# Side-chain substitutions in a minibinder against a ChrR-like cupin

The target was a ChrR-like cupin domain-containing protein from Actinomycetota, and the sequence used may represent one domain of it. Its binding site was largely hydrophobic and combined a proline-rich loop, a stretch of strand and turn, and the C-terminal helices.

Target sequence: MATMPEDATRVYTSHEKPWLPVPMVPKGEAWIKVIIVDEERKCVVFKFRFSPDSELVPHTHECHAVAYTISGEWEYEGLTLPEGAVAYEPVHSTHTPSSKPGSELAVVLTSESDRFLINHMPDGTDIEFDLEFFKQMAAIETAEDLEKLVEQVQAQS

Starting minibinder, 68 residues in three helices: MSSSSSEDEEEAEALLRALLRAVELGDPFKMFVIMMVLAIEFGADSEEYRDIYREMLRALRRAQERQQ

Backbone model:
Amino acid sequence: MATMPEDATRVYTSHEKPWLPVPMVPKGEAWIKVIIVDEERKCVVFKFRFSPDSELVPHTHECHAVAYTISGEWEYEGLTLPEGAVAYEPVHSTHTPSSKPGSELAVVLTSESDRFLINHMPDGTDIEFDLEFFKQMAAIETAEDLEKLVEQVQAQS
Amino acid sequence: MSSSSSEDEEEAEALLRALLRAVELGDPFKMFVIMMVLAIEFGADSEEYRDIYREMLRALRRAQERQQ
Repeated sequence: MATMPEDATRVYTSHEKPWLPVPMVPKGEAWIKVIIVDEERKCVVFKFRFSPDSELVPHTHECHAVAYTISGEWEYEGLTLPEGAVAYEPVHSTHTPSSKPGSELAVVLTSESDRFLINHMPDGTDIEFDLEFFKQMAAIETAEDLEKLVEQVQAQS
Repeated sequence: MSSSSSEDEEEAEALLRALLRAVELGDPFKMFVIMMVLAIEFGADSEEYRDIYREMLRALRRAQERQQ
């Protein structure tokens, strides 16, 4: 019985999965926790957290995104998203999110390809988060996994 | 200030080399992890972090220009 049936209901209540600090944010701090990566259906589910007075780089969607505001409030392009708001963010939309009080979101991304997010860095350079990126993020399941990655990066230096 | 400054410089330089290789390979996950390590070790407000971040951006720009 080493294998499951092809699809089964799963519940993620994982408090041991670490919040990963998001580097390279222009202002404040942010964290991400990737919960589900369904490679076959090209679906990614994560939680995202803004510190107070935080701002992200602009990003363009190569996917559809649905964002539910669990707590706090965030904003982009003149729209305010308070607690309980549900944002539908279509393919090819570009947003520059920020949060004055801080906030936490649940986000579902769905794509017809392996492409998900293009982050537009200062000076016009881009960093793309694709399906493989999210698979690797999801593999970080414990604080120990994160510590091992840090050690591996330092050892390769 | 003693004898550790050359070791800190060597470590930062080694992390920069790893970061630039991740850029050349087009490996955003490794870029993410290296920058996270730098933010933890040096602080996101440090000159070391900002200098390395700037070098990463230059490398990204050069890689994109070579794709044209």

All structures were computed, and statements about binding describe the predicted quality of the interface, with no experiment behind them.

In the starting design, binder helix 2 set Phe29, Ile34 and Val37 against the target's helices and Met35 against its loop at Pro21 to Met24, while Phe32 and Met36 reached both. Binder helix 3 covered target Met24 and the segment from Met121 to Ile127. Each mutant was made from, and compared with, the current lead, meaning the best binder up to that point.

## The proline-rich loop and its flanking surfaces

Leu15Arg/Met35Trp/Tyr49Ile/Gln64His made predicted binding much weaker. Binder Met35 had rested on target Pro23 and Met24, but tryptophan kept only Pro23, and Ile49 could not replace the tyrosine's hydrogen bond to the Met24 backbone. Binder Tyr53 and Met56 also left Met24. New contacts, including binder Arg15 with target Val150, apparently did not compensate for uncovering this methionine.

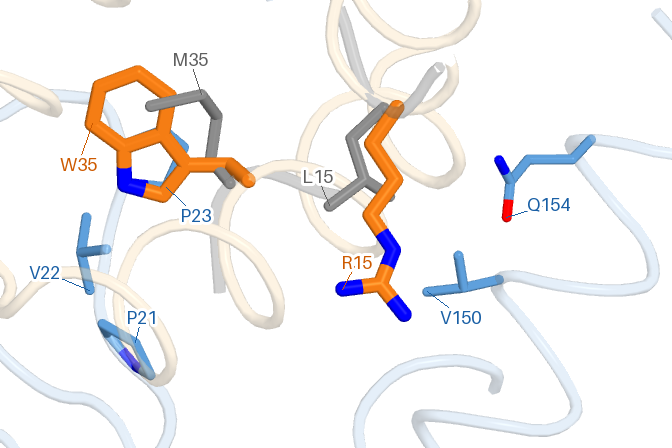
Leu15Arg and Met35Trp near target Pro23, Val150 and Gln154, with the old binder laid onto the new pose (old side chains gray, new ones orange, target residues blue). Here and below, any dashes link polar atoms that lie close in one sampled model; the text goes by what most predictions agree on, which may be fewer bonds.

Phe29Ile/Ile34Leu/Met35Arg/Glu41Leu was predicted to impair binding severely. The mutant could not be placed reliably on the target, so its contacts were unknown. It removed the binder ring that had lain among target Phe133, Met137 and Ile140, and introduced a charge where Met35 had met the nonpolar loop. Either could have been costly.

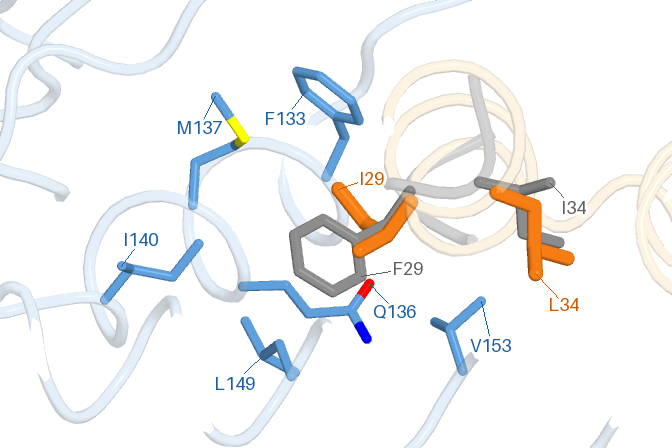
Phe29Ile and Ile34Leu laid onto the earlier pose, beside target Phe133, Met137, Ile140 and Val153.

With Tyr49Arg/Leu57Phe, predicted binding was weaker. On binder helix 3, Arg49 lost the hydrogen bond to the target Met24 backbone, while Phe57 kept target Met121 and exchanged Pro122 for Met24 and Asp123. Binder Met56 no longer reached Met24, and helix 2 lost contacts too, suggesting a disturbance beyond the substituted positions.

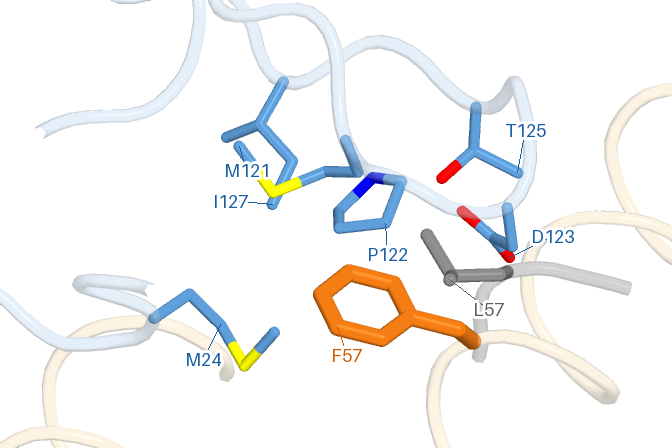
Leu57Phe among target Met24, Met121, Pro122 and Asp123.

Met35Tyr/Met36Gly gave far weaker predicted binding, and no dependable pose emerged. These binder methionines had covered target Pro21, Pro23, Met24 and Leu146. Glycine offers no side chain and tends to destabilize helices, while tyrosine may have been too rigid to follow the loop.

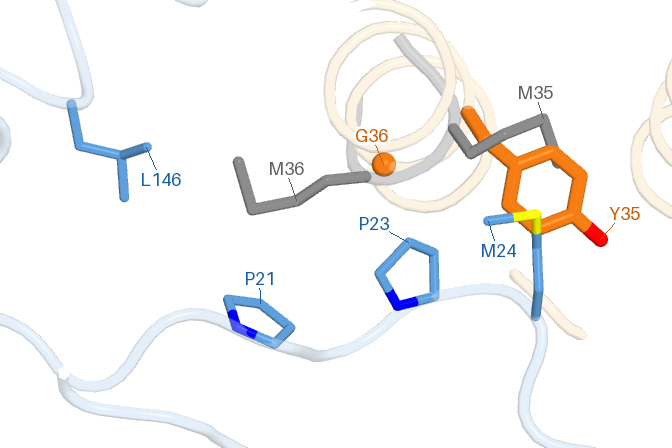
Met35Tyr and Met36Gly laid onto the earlier pose, with target Pro21, Pro23, Met24 and Leu146.

## The surface around target Phe133 and the neighboring strand

Arg17Tyr/Phe32Met was predicted to impair binding. Binder position 17 had no lasting target contact with either side chain. At position 32, methionine retained target Pro23, Phe129 and Phe133 and gained Met24, but lost Val22 and Met137. An aromatic ring probably filled this space between loop and helix better.

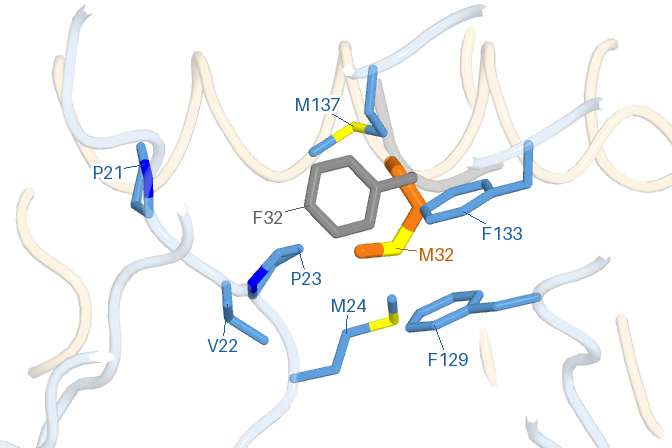
Phe32Met with target Val22, Pro23, Met24, Phe129, Phe133 and Met137.

Predicted binding of Leu57Tyr/Leu60Met was much weaker. Binder Tyr57 retained target Met121 and Pro122 and added Asp123, while Met60 lay against target Thr125 and Ile127 as leucine had. The contacts did not explain the decline.

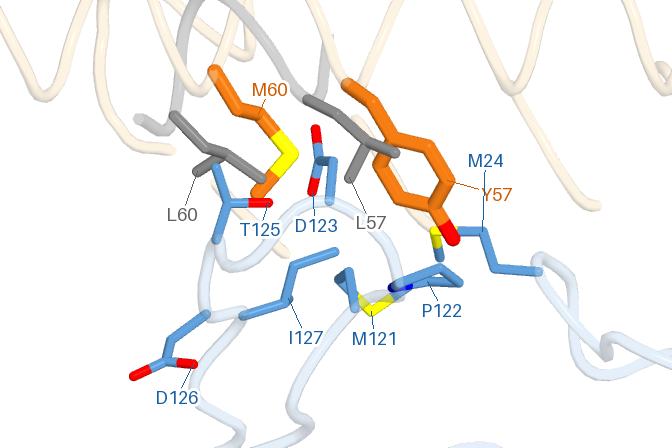
Leu57Tyr and Leu60Met along target Met121, Pro122, Asp123, Thr125 and Ile127.

Phe29Tyr/Met35Val/Val37Ile/Gln64Lys greatly weakened predicted binding and left the binder's placement uncertain. A hydroxyl on binder residue 29 may have suited the mostly nonpolar patch around target Ile140 poorly, and valine lacked the reach of binder Met35. No substitution could be blamed individually.

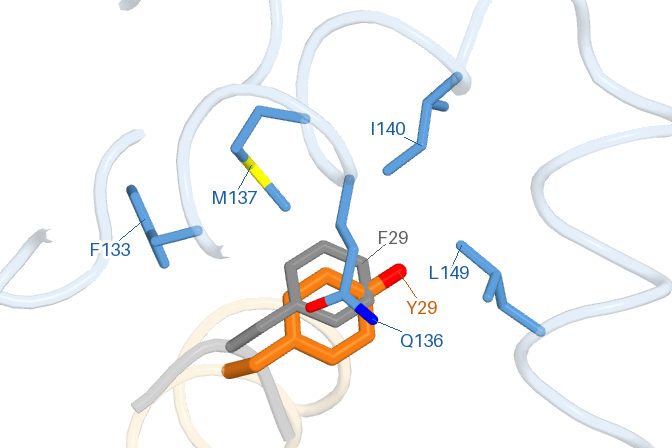
Phe29Tyr with target Phe133, Gln136, Met137, Ile140 and Leu149.

Phe32Tyr/Gln64Tyr left predicted binding essentially unchanged and was not carried forward. Binder Tyr32 preserved the packing against target Pro23, Phe129, Phe133 and Met137, losing only Val22, and Tyr64 met target Thr125 as glutamine had. Position 32 thus appeared to tolerate a hydroxyl on its ring.

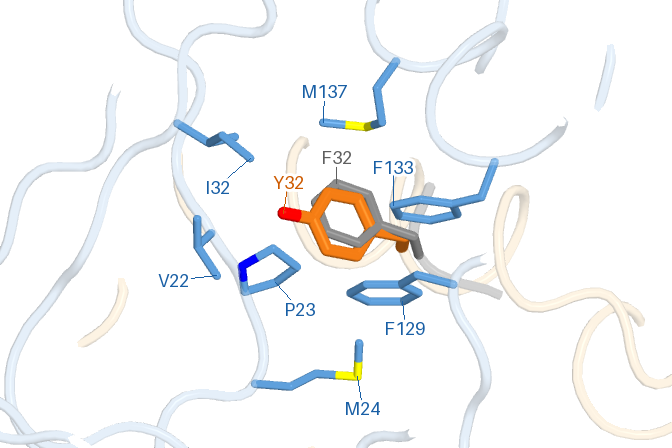
Phe32Tyr among target Val22, Pro23, Phe129, Phe133 and Met137.

For Phe32Trp/Ile34Lys/Met35Glu/Met36Thr, predicted binding was far weaker, and the modelled complex was too uncertain to interpret. Charged or polar groups replaced binder side chains that had covered target Val153, Leu146 and the proline-rich loop. Burying such groups without partners is costly, and the larger ring at binder position 32 may have added crowding.

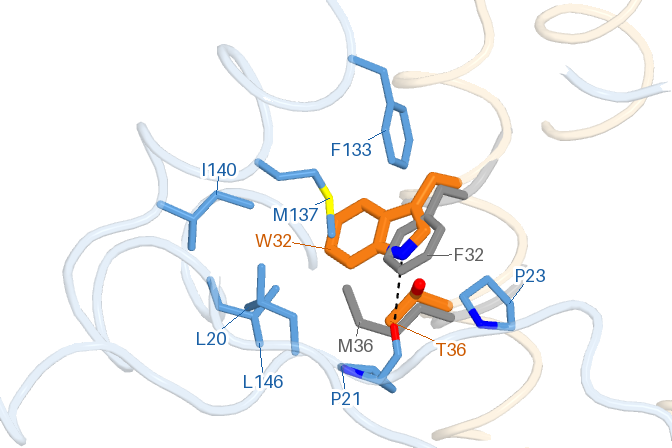
Phe32Trp and Met36Thr near target Pro21, Pro23, Phe133, Met137 and Leu146.

## The target's C-terminal helices and the turn at Asp123

Ala14His/Leu15Asn/Phe29Val/Phe32Tyr was predicted to impair binding sharply. On binder helix 1, His14 and Asn15 formed hydrogen bonds to target Gln154. However, binder Val29 only grazed target Phe133 and Gln136 and lost Met137, Ile140 and Leu149. Because Phe32Tyr had been tolerated earlier, the missing ring at position 29 was a likely cause.

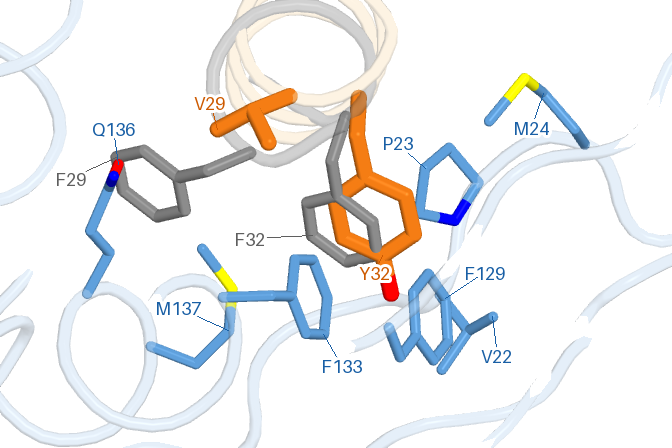
Phe32Tyr and Phe29Val with target Pro23, Phe129, Phe133, Gln136 and Met137.

Ala14Ser/Lys30Asn/Tyr53Phe/Gln64Thr showed much weaker predicted binding. Binder Asn30 lay against target Val153 in place of the lysine's hydrogen bond to Gln156, and binder Thr64 scarcely reached target Thr125. Shortening these polar side chains may have outweighed the gains: a hydrogen bond from Ser14 to target Gln154 and packing of Phe53 against target Met121.

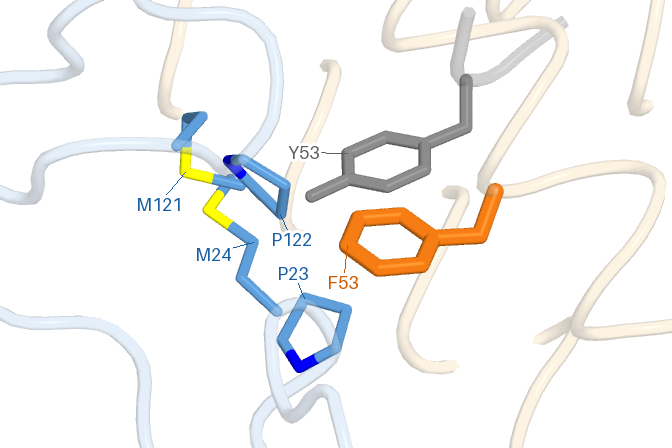
Tyr53Phe beside target Pro23, Met24, Met121 and Pro122.

With Phe29Tyr/Leu60Phe, predicted binding fell steeply, and no trustworthy pose was obtained. Both mutants containing Tyr29 therefore lacked a defined pose, consistent with a poorly tolerated hydroxyl. Phenylalanine might also have been too bulky where binder Leu60 had met target Thr125 and Ile127.

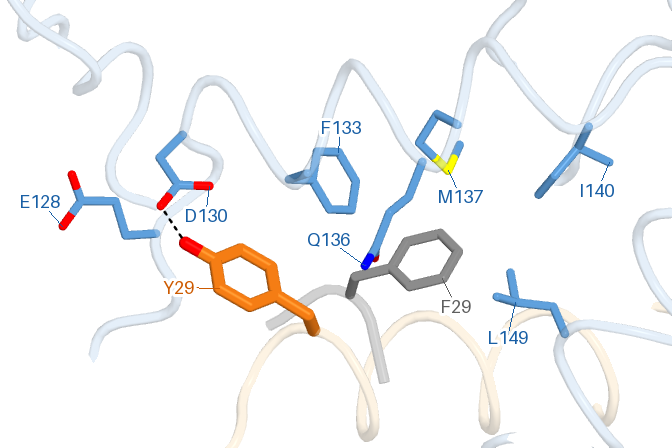
Phe29Tyr near target Glu128, Asp130, Phe133, Met137 and Ile140.

With Ser6Pro/Ala14Arg/Val37Ile/Gln64Lys, predicted binding was stronger, and this mutant became the current lead. Binder Lys64 donated a hydrogen bond to the target Gly124 backbone, replacing the glutamine's packing against Thr125. Binder Ile37 kept target Val150 with a slightly larger hydrophobic group, Arg14 brushed target Gln154 and Ser157, and Pro6 made no stable contact. Lys64 and Ile37 were plausible contributors, though neither was isolated. Their presence here suggested that Phe29Tyr or Met35Val had harmed the earlier mutant that shared them.

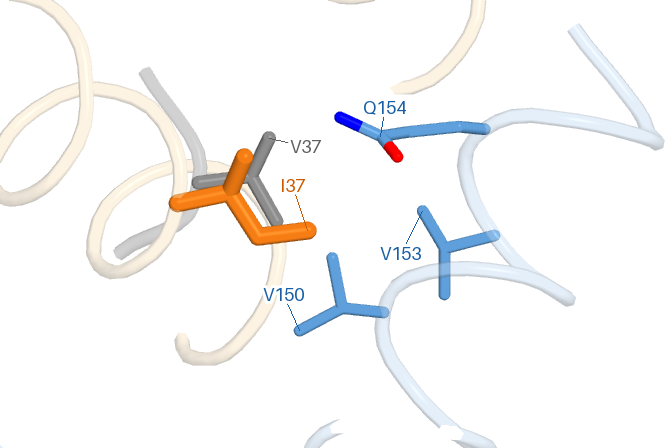
Val37Ile beside target Val150, Val153 and Gln154.

Arg14Ala/Leu15Phe/Ala18Leu/Arg61Ala made predicted binding much weaker than that of the new lead. In the lead, binder Arg61 formed a salt bridge with target Asp123, and Leu15 rested against target Gln154. Both interactions disappeared, as did the light contacts of Arg14. New packing of binder Leu18 against target Val153 was apparently insufficient to offset them.

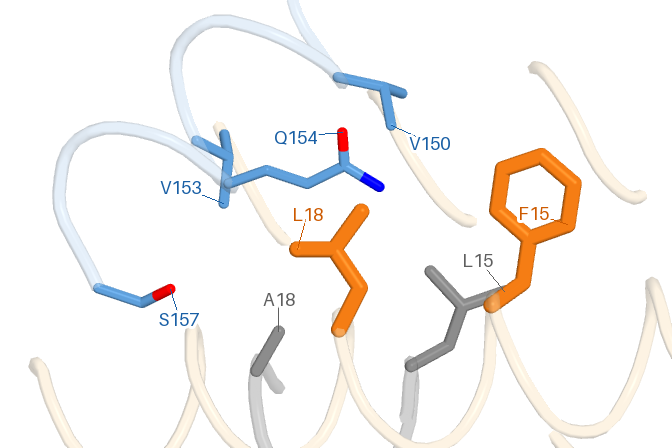
Ala18Leu and Leu15Phe with target Val150, Val153, Gln154 and Ser157.

Leu15Glu/Tyr53Leu/Met56Gln/Leu57Ile was predicted to impair binding heavily, with no reliable placement on the target. Binder residues 53, 56 and 57 had formed a hydrophobic surface over target Met24, Met121 and Pro122. Removing a ring, adding an amide and shifting a side-chain branch probably disrupted that fit.

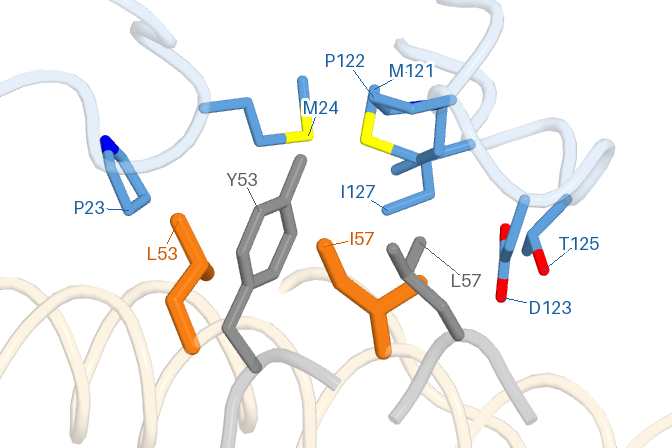
Leu57Ile and Tyr53Leu near target Met24, Met121, Pro122 and Asp123.

Predicted binding was far weaker for Arg14Gln/Ile37Ser/Glu41Leu/Arg61Thr. Binder Ser37 made only glancing contact with target Val150, and Thr61 could not sustain the salt bridge to target Asp123. Binder Met31 and Leu60 also left target Ile127. These losses seemed to outweigh new packing elsewhere, including binder Val33 against Val150.

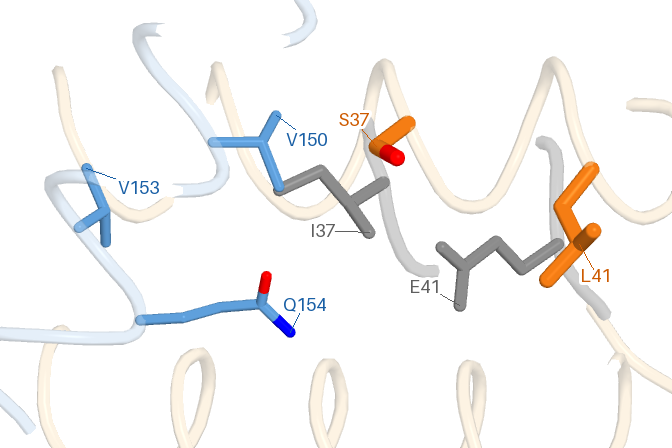
Ile37Ser and Glu41Leu with target Val150, Val153 and Gln154.

## The ends of binder helix 2

Met36Leu/Glu41Arg produced much weaker predicted binding. Binder Leu36 touched target Leu20, Pro21 and Leu146, as methionine did in the current lead, and Arg41 had no persistent partner. However, binder Met35 lost target Met24, and binder Ile40 lost target Pro21. The branched leucine may have shifted the helix against the loop, although an effect of the charge reversal could not be excluded.

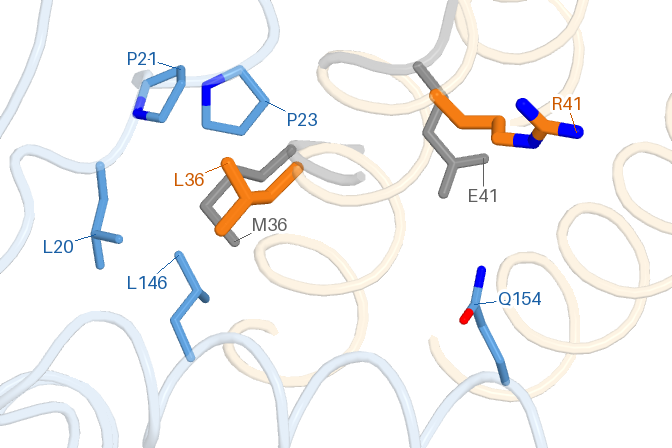
Met36Leu and Glu41Arg with target Leu20, Pro21, Pro23, Leu146 and Gln154.

Glu9Arg/Ala39Leu was predicted to improve binding, and both substitutions entered the current lead. Binder Ala39 had made no stable contact, whereas leucine reached target Pro23, extending the hydrophobic cover of the loop. This was the more direct explanation, but Arg9 changed the binder's charge and could have contributed without touching the target. The gain came despite lost packing between binder Met31 and target Ile127.

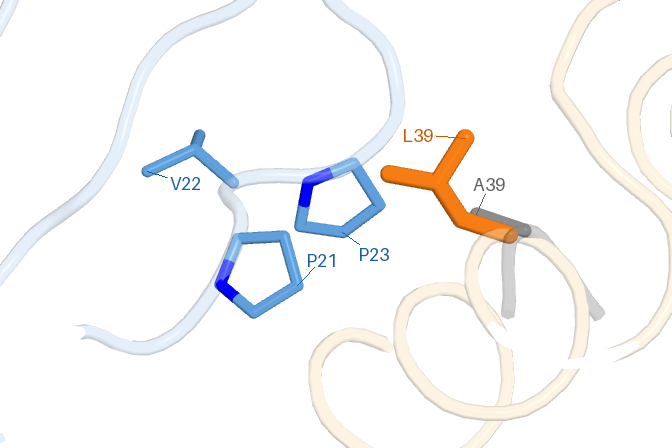
Ala39Leu beside target Pro21, Val22 and Pro23.

Leu15Ser/Pro28Glu was predicted to impair binding greatly. Binder Pro28 had only skimmed the target, whereas glutamate lay against target Ile127 and Glu128 and formed a hydrogen bond to the latter's backbone. Binder position 15 remained marginal, and Phe29 lost target Ile140. Neighboring negative charges, or the loss of proline near the start of the helix, may have outweighed the added contacts.

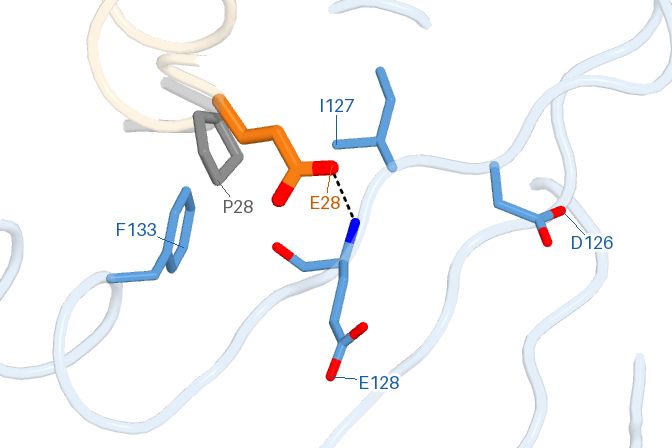
Pro28Glu with target Asp126, Ile127, Glu128 and Phe133.

## The interface as a whole

The best design carried Ser6Pro/Glu9Arg/Ala14Arg/Val37Ile/Ala39Leu/Gln64Lys. Its predicted binding was much stronger than that of the starting design, and its interface was modelled with confidence.

Final sequence: MSSSSPEDREEAERLLRALLRAVELGDPFKMFVIMMILLIEFGADSEEYRDIYREMLRALRRAKERQQ

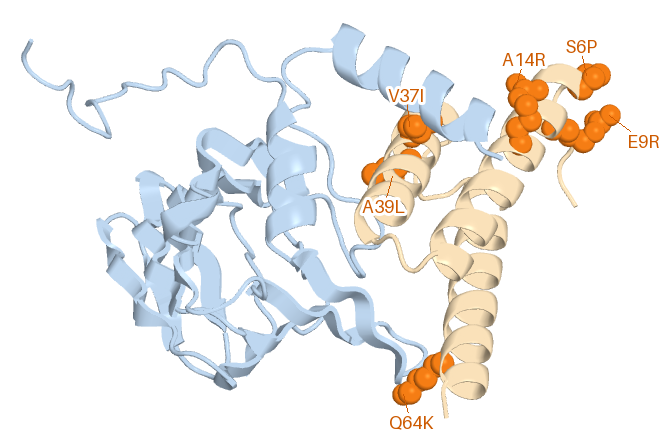
The final complex, with the target in pale blue, the binder in pale orange and side chains that differ from the start as orange spheres.

Overall, the predictions favored a preserved hydrophobic core with modest additions at its edges, although every mutant combined substitutions, so individual preferences remained inferences. On binder helix 2, they favored phenylalanine at 29 against the target's helices, phenylalanine or tyrosine at 32, and flexible methionines at 35 and 36 along the loop. Isoleucine at 37 and leucine at 39 supplied aliphatic packing against target Val150 and Pro23.

On binder helix 3, the favored set was Tyr49, Tyr53 and Met56 around target Met24, with leucines at 57 and 60 along the target segment from Met121 to Ile127. Long basic side chains suited the rim: Lys30 for target Gln156, Lys64 for the target Gly124 backbone, and possibly Arg61, although its salt bridge was not among the final contacts. The predictions disfavored mutants that replaced binder Phe29, Met35 or Met36, put aromatic rings at 57 or 60, or gained peripheral hydrogen bonds at the expense of core packing.